Mutating a minibinder against a RusA family endodeoxyribonuclease

The target is a RusA family crossover junction endodeoxyribonuclease from Erysipelotrichaceae, possibly one domain of the full protein. Enzymes of this family cut the four-way DNA junctions that form during recombination.

Target sequence: MITHHLKFTVKGEPVGKGRPRFVRATGRTYTPEKTVSYENLIAVTFEQNFPDFVPWDCPVEVYMTAYFSIPKSFSKKKHQMAVDELICPTKKPDTDNLAKCKDALNGIAWRDDALVVSEHVRKLYSETPRLEIEIYKWEAGE

The binder is a 67-residue minibinder with two helices joined by a loop.

Starting binder sequence: SLRARLATVEARIAHFERVYEKLKNNDDPEGLISYSEEQALSGIEFYKAEARRVRRLIAEQDGEDGQ

Predicted structure:
Amino acid sequence: MITHHLKFTVKGEPVGKGRPRFVRATGRTYTPEKTVSYENLIAVTFEQNFPDFVPWDCPVEVYMTAYFSIPKSFSKKKHQMAVDELICPTKKPDTDNLAKCKDALNGIAWRDDALVVSEHVRKLYSETPRLEIEIYKWEAGE
Amino acid sequence: SLRARLATVEARIAHFERVYEKLKNNDDPEGLISYSEEQALSGIEFYKAEARRVRRLIAEQDGEDGQ
Repeated sequence: MITHHLKFTVKGEPVGKGRPRFVRATGRTYTPEKTVSYENLIAVTFEQNFPDFVPWDCPVEVYMTAYFSIPKSFSKKKHQMAVDELICPTKKPDTDNLAKCKDALNGIAWRDDALVVSEHVRKLYSETPRLEIEIYKWEAGE
Repeated sequence: SLRARLATVEARIAHFERVYEKLKNNDDPEGLISYSEEQALSGIEFYKAEARRVRRLIAEQDGEDGQ
């Protein structure tokens, strides 16, 4: 049986979700501009790939692969190792902050984040920086 | 609701318009925007079309109430 599977790619350098910040002088909270911009990009990319999509109201599994640009400071040999996925990014953003970017899809891909019953996040290098997102319906006995 | 959807769509149009202007003017010195001018334009066009669709649906709903 064919499993329900969505896959889409968000082009550009991956961004980890920043925390909302409280500004004591104004008494306000704000979400960092970088986070807001990236979340809006994720949302529009999904809607462009899946127009008129009705958010899933079932358990889902989410896989996120963040591909980061290869530092210019790498030697030619180290650059090739990064292309070949023999070395991986070990600096920020951390995988937990990358995973939080799926919040951009709440109410869009799934009705509520409690429906995400499994998630996997990894960081790789690439000459084409991007965030790849795959979503699977969890279906018993199919 | 349709009005809530329209508000969301209009906010996203405004966002992508601001991003487009910053990128066109090379006005992102802190590297806060990780996507291209072309992606911003694509987002603007997509949500403007969506706004037209939602406004049409609101007008159809209001016309039915006016009968």

The site centers on target helix residues E33 to Q48. This surface mixes acidic residues (E33, E47), polar ones (S37, N40, Q48) and nonpolar ones (L41, V44). Beside it lie target strand residue K11 and loop residues G12 and E13. In the starting model, binder helix 1 places R5 and R12 at target E47, K22 at target E33, and F16 against target N40 and V44. The binder loop rests L32 and Y35 on the target helix, while binder helix 2 adds Q39, S42, F46 and Y47.

All structures and all effects on binding described here are computed, not measured. Each mutant is built on the template, the best design so far, and compared with it.

1. After R5L, Y35F and F46M, the binder is predicted to bind far more loosely. In the template, R5 on helix 1 forms a salt bridge with target E47, loop residue Y35 packs against target S37 and L41, and F46 on helix 2 covers target V44, E47 and Q48. The mutant's pose is too uncertain for its new contacts to be read. One likely factor is that leucine, having no charge, cannot replace the salt bridge, but the three edits are not separated. The template stays as it is.

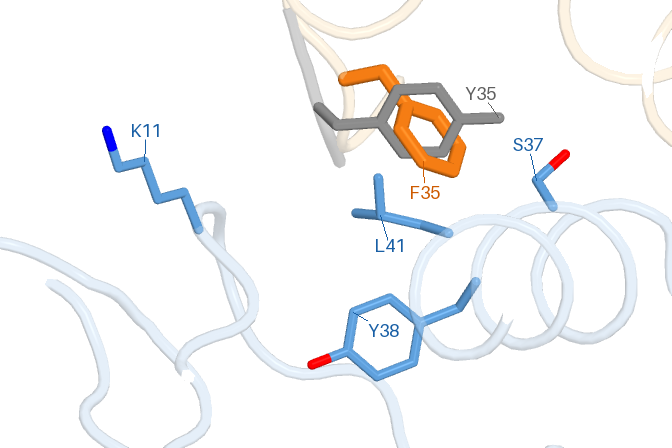
Close-up of Y35F, laid onto the template's pose, with the old side chain in gray, the new one in orange and target residues K11, S37, Y38 and L41 in blue. These views use one predicted model apiece and draw its polar contacts as dashes; the description keeps to bonds found in a majority of the models.

2. Outcome of L32F with F46L: a large predicted destabilization of the complex with the target. Loop residue L32 packs on target E33 and K34 in the template, and F46 on helix 2 packs on target V44, E47 and Q48. Again the model gives no reliable placement for either new side chain. Leucine at 46 is nonpolar but lacks the aromatic ring, which may matter on this patch; the larger ring at 32 could equally be at fault. Neither edit is kept.

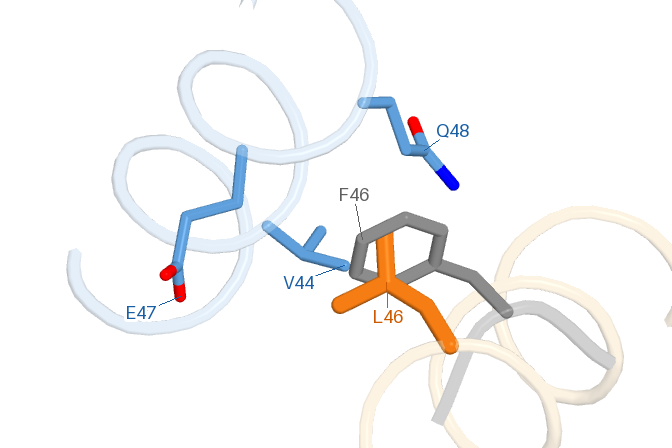
Close-up of F46L beside target residues V44, E47 and Q48.

3. The S34V, F46M variant — drop; it is predicted to bind the target far worse. Loop residue S34 makes only loose contact with target G12, E13, V15 and Y38, whereas F46 is well packed on target V44, E47 and Q48. The mutant's contacts cannot be trusted. Methionine also removes the aromatic ring at 46, a plausible cause, although the contribution of S34V remains unknown. The template is unchanged.

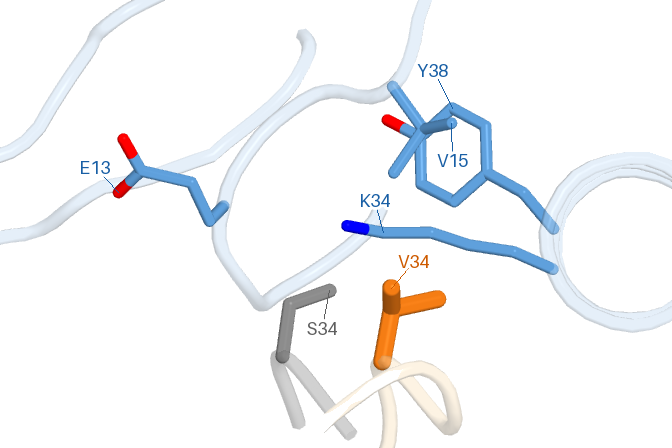
Close-up of S34V beside target residues E13, V15, K34 and Y38.

4. After F16K and S42Q, the binder is predicted to bind far more loosely. F16, on helix 1, packs on target N40 and V44; S42, on helix 2, hydrogen-bonds to target Q48. The interface of the mutant is not confidently modelled. Lysine gives up the aromatic surface of phenylalanine and brings a charge beside nonpolar V44, which probably costs packing. The longer glutamine at 42 may also contribute. Both edits are discarded.

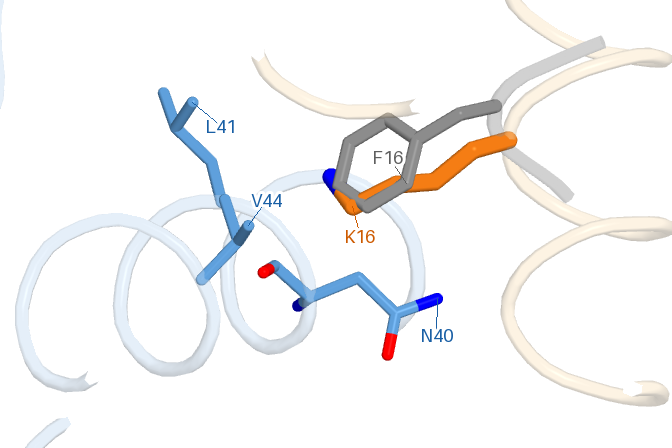
Close-up of F16K, laid onto the template's pose, beside target residues N40, L41 and V44.

5. Outcome of L32V with Y47R: a large predicted destabilization of the complex with the target. In the template, loop residue L32 packs on target E33 and K34, while Y47 on helix 2 both packs on target V44 and hydrogen-bonds to target E47. No dependable pose shows what replaces these contacts. Arginine could in principle pair with E47, but it lacks tyrosine's aromatic ring, so the packing on V44 may suffer. The template carries on without either edit.

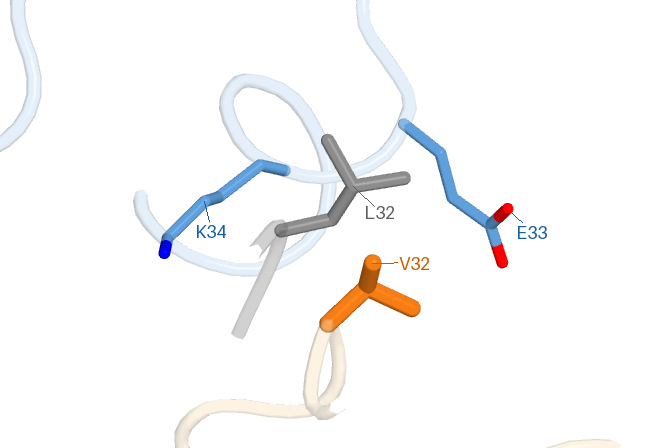
Close-up of L32V beside target residues E33 and K34.

6. The E10K, E30D variant — keeper; it is predicted to bind the target better. E10 sits on helix 1 and E30 in the loop, and neither touches the target steadily before or after the change. E10K reverses a charge, while E30D keeps the charge on a shorter side chain. The one recorded gain is elsewhere: the backbone of binder S42 now hydrogen-bonds to target Q48. The contacts of the edited residues do not explain the improvement. Both edits enter the template.

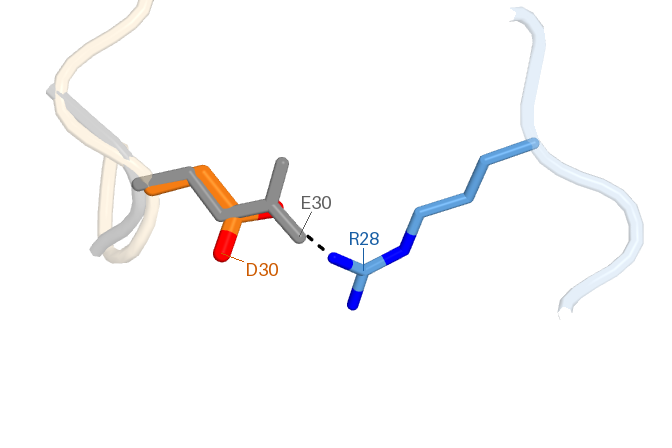
Close-up of E30D beside target residue R28.

7. After R5M, F16L and Q39G, the binder is predicted to bind far more loosely. All three template residues have work to do: R5 pairs with target E47, F16 packs on target N40 and V44, and Q39, on helix 2, packs on target L41 while its side chain hydrogen-bonds to the backbone of target K11. The new pose is unreliable. Probably the edits strip out function, since methionine has no charge, leucine no ring and glycine no side chain to bond with. None is carried forward.

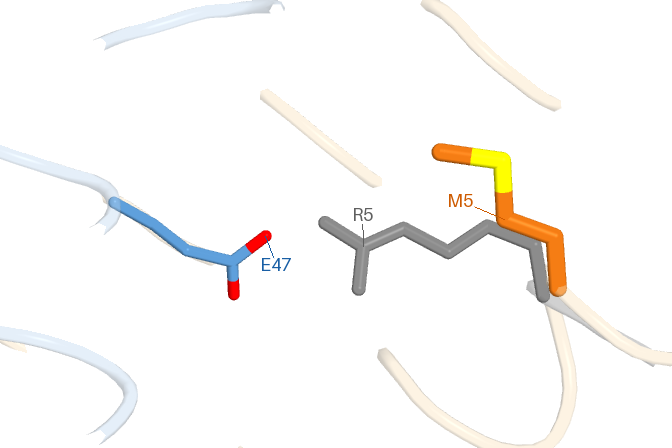
Close-up of R5M, laid onto the template's pose, beside target residue E47.

8. Outcome of L32K, S34V and Y35P: a predicted stabilization of the complex with the target. These are neighboring loop positions. K32 gives up L32's packing on target E33 and finds no steady partner. V34 trades a hydrogen bond to the backbone of target E13 for packing on target G12, E13 and Y38. P35 packs on both target S37 and L41, where Y35 holds only L41. Binder H15 also gains a hydrogen bond to target S37, though the S42 backbone bond to Q48 is lost. The broader nonpolar packing at 34 and 35 may outweigh the losses, but the edits are not tested singly. All three join the template.

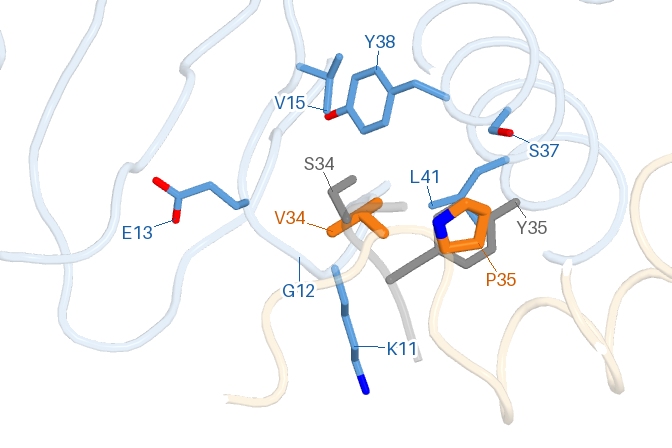
Close-up of S34V and Y35P beside target residues K11, G12, E13, V15, S37, Y38 and L41.

9. The R12S, H15E, P35I variant — drop; it is predicted to bind the target worse. On helix 1, S12 loses R12's salt bridge with target E47, and E15 only grazes target V36 and N40, where H15 packs on V36, S37 and N40 and hydrogen-bonds to S37. In the loop, I35 keeps target L41 but not S37. Binder K32 now packs on target E33, while V34 shifts from target G12 and E13 toward V15 and K34. The short, uncharged serine cannot maintain the salt bridge, a likely part of the loss. The template is retained.

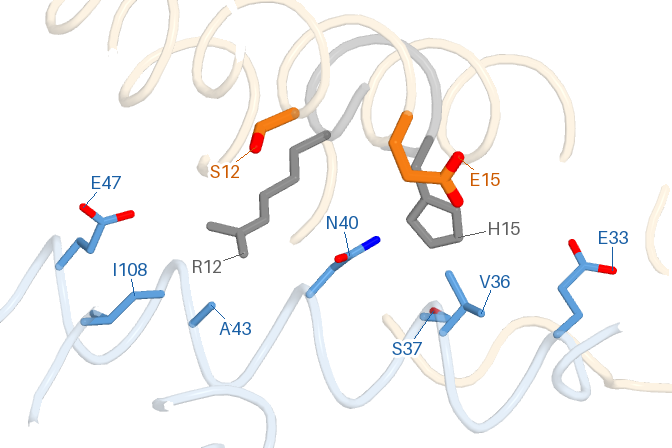
Close-up of H15E and R12S beside target residues E33, V36, S37, N40, A43, E47 and I108.

10. After V34F and P35Q, the binder is predicted to bind far more loosely. F34 leaves target G12, E13 and Y38 and packs instead on target V15, K34 and S37. Q35 keeps its packing on target L41 and even gains hydrogen bonds to the side chain and backbone of S37. Those new bonds evidently do not rescue the mutant. Phenylalanine is much bulkier than valine, and may be too large for the spot valine fills. Neither loop edit is adopted.

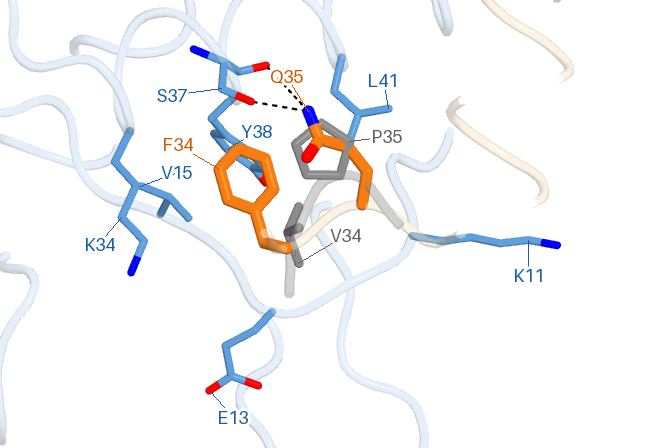
Close-up of V34F and P35Q beside target residues K11, E13, V15, K34, S37, Y38 and L41.

11. Outcome of F16S with V19N: a large predicted destabilization of the complex with the target. Both positions are on helix 1. S16 loses all steady contact, including F16's packing on target N40 and V44. N19 sits only loosely near target E33 and S37, much as V19 does near S37. Binder H15 switches its hydrogen bond from target S37 to N40, and V34 drifts from target G12 and E13 toward V15 and K34. Serine is probably too small and polar to replace the phenylalanine ring. The template stands.

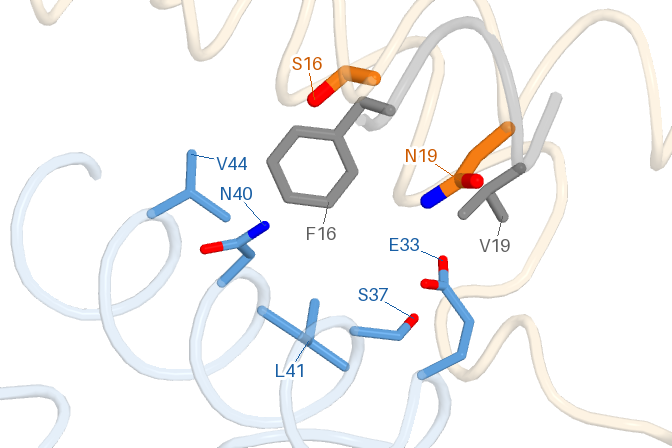
Close-up of F16S and V19N beside target residues E33, S37, N40, L41 and V44.

12. The P35D, S42T variant — drop; it is predicted to bind the target worse. Loop residue D35 hydrogen-bonds to target S37 but loses P35's packing on S37 and L41. On helix 2, T42 bonds to target Q48 through its backbone, where S42 uses its side chain. Binder K22 gains a salt bridge with target E33, but H15 loses its hydrogen bond to target S37 and V34 its packing on G12. A charged aspartate is a poor substitute for proline against nonpolar L41, which may explain part of the decline. Both edits are left out.

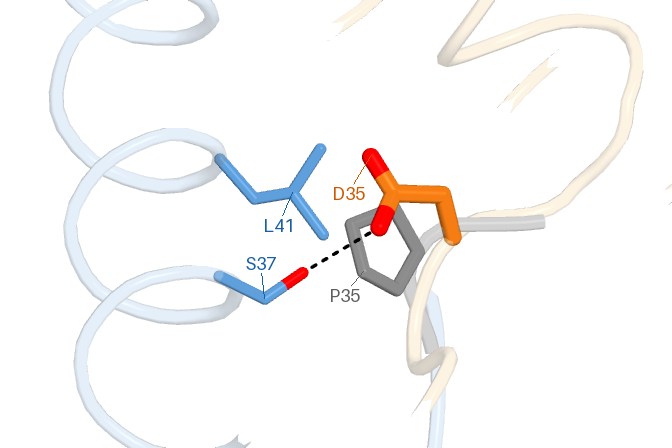
Close-up of P35D beside target residues S37 and L41.

13. After H15N and E37K, the binder is predicted to bind tighter. On helix 1, H15 packs on target V36, S37 and N40 and hydrogen-bonds to S37. N15 packs only on S37 but hydrogen-bonds to both S37 and N40. K37, at helix 2, touches nothing steadily, as E37 did before it. Elsewhere, binder F16 adds packing on target L41, and Y47 adds a hydrogen bond to the backbone of target V44. Asparagine's polar side chain suits two polar neighbors, a reasonable but unisolated explanation. Both edits are carried into the template.

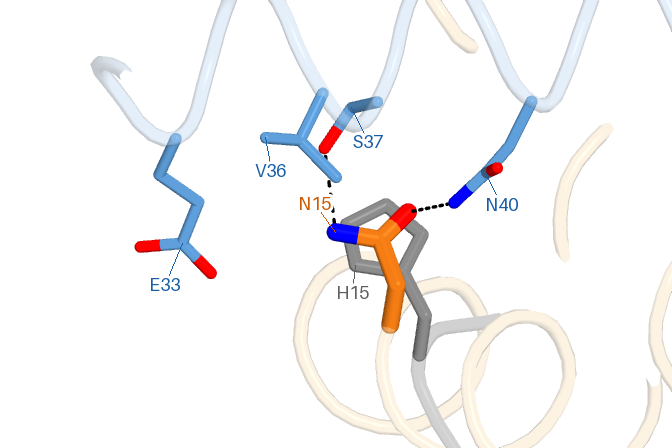
Close-up of H15N beside target residues E33, V36, S37 and N40.

14. Outcome of R18F, G43W and Y47I: a large predicted destabilization of the complex with the target. In the template, R18 on helix 1 forms a salt bridge with target E33. On helix 2, G43 lies close to target V44 with little contact, and Y47 packs on V44 while hydrogen-bonding to its backbone and to target E47. The mutant's pose is not trustworthy. Phenylalanine cannot form the salt bridge and isoleucine cannot form the hydrogen bonds, so lost polar contacts are a likely cause; bulky tryptophan may add to the trouble. The template does not change.

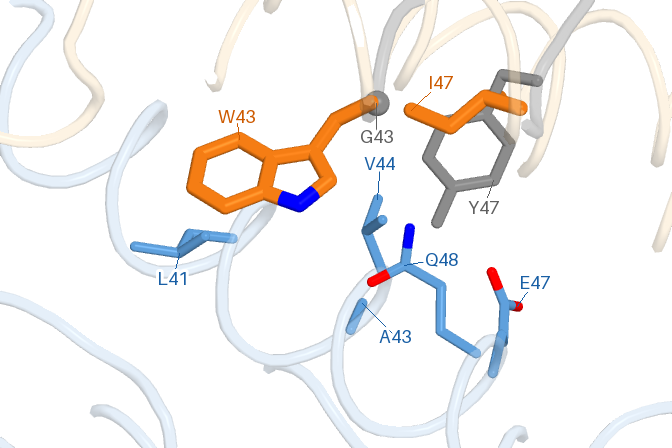
Close-up of Y47I and G43W beside target residues L41, A43, V44, E47 and Q48.

15. The R5K, Q39V variant — drop; it is predicted to bind the target far worse. K5 keeps the positive charge on helix 1 but makes no steady contact, so the salt bridge with target E47 disappears. On helix 2, V39 merely brushes target K11 and L41, where Q39 packs on L41 and hydrogen-bonds to the backbone of K11. Binder P35 also loses its packing on target S37. Valine's side chain cannot hydrogen-bond, which probably accounts for some of the loss. Neither edit is kept.

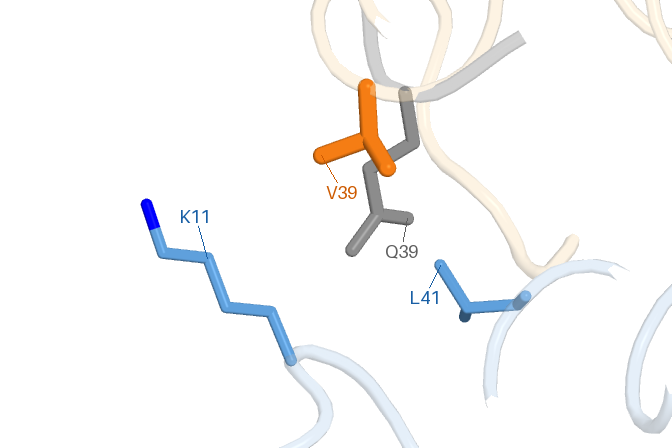
Close-up of Q39V beside target residues K11 and L41.

16. After R5H and V34K, the binder is predicted to bind far more loosely. The template has R5 paired with target E47 and loop residue V34 packed on target G12, E13 and Y38. No confident model shows how the new side chains sit. Histidine is shorter than arginine and only weakly basic, so it may hold E47 poorly; lysine also replaces a compact nonpolar side chain with a long charged one. The two effects cannot be separated. Both edits are rejected.

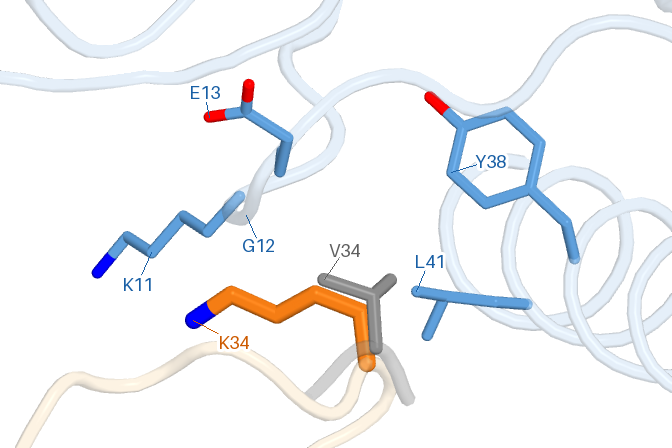
Close-up of V34K, laid onto the template's pose, beside target residues K11, G12, E13, Y38 and L41.

The best design overall is mutant 13, which carries E10K, H15N, E30D, L32K, S34V, Y35P and E37K. It is predicted to bind far better than the starting design.

Final binder sequence: SLRARLATVKARIANFERVYEKLKNNDDPDGKIVPSKEQALSGIEFYKAEARRVRRLIAEQDGEDGQ

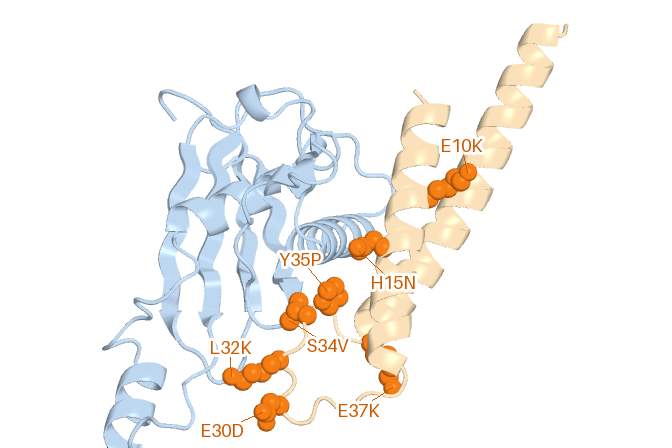
The whole final complex, with the target in pale blue, the binder in pale orange and the side chains that differ from the start as orange spheres.

What this target wants from a binder

The predictions favor a binder that matches the mixed character of the target helix. Its acidic residues call for arginine or lysine: in the final model R5 and R12 pair with target E47, and R18 and K22 with E33. At position 5, leucine, methionine, lysine and histidine all accompany large losses, so positive charge alone does not seem to be enough there.

The nonpolar patch around target L41 and V44 favors aromatic side chains at 16 and 46, where every replacement tried coincides with a large loss. Y47 adds hydrogen bonds to its packing, and Q39 reaches the backbone of target K11; no substitute tried at either position fares well. Near target S37 and N40, a small, neutral, polar residue such as N15 looks suitable, and a negative charge at 15 does not.

In the loop, the predictions favor compact nonpolar residues: valine at 34, against target G12, E13 and Y38, and proline at 35, against S37 and L41. Bulky or charged residues at 34, and polar ones at 35, are best avoided, even when they offer new hydrogen bonds. These lessons stay provisional, because every mutant combines edits. The gains that came with E10K, E30D, L32K and E37K are harder still to assign, since none of these residues touched the target steadily when introduced, although D30 does form a salt bridge with target K72 in the final model.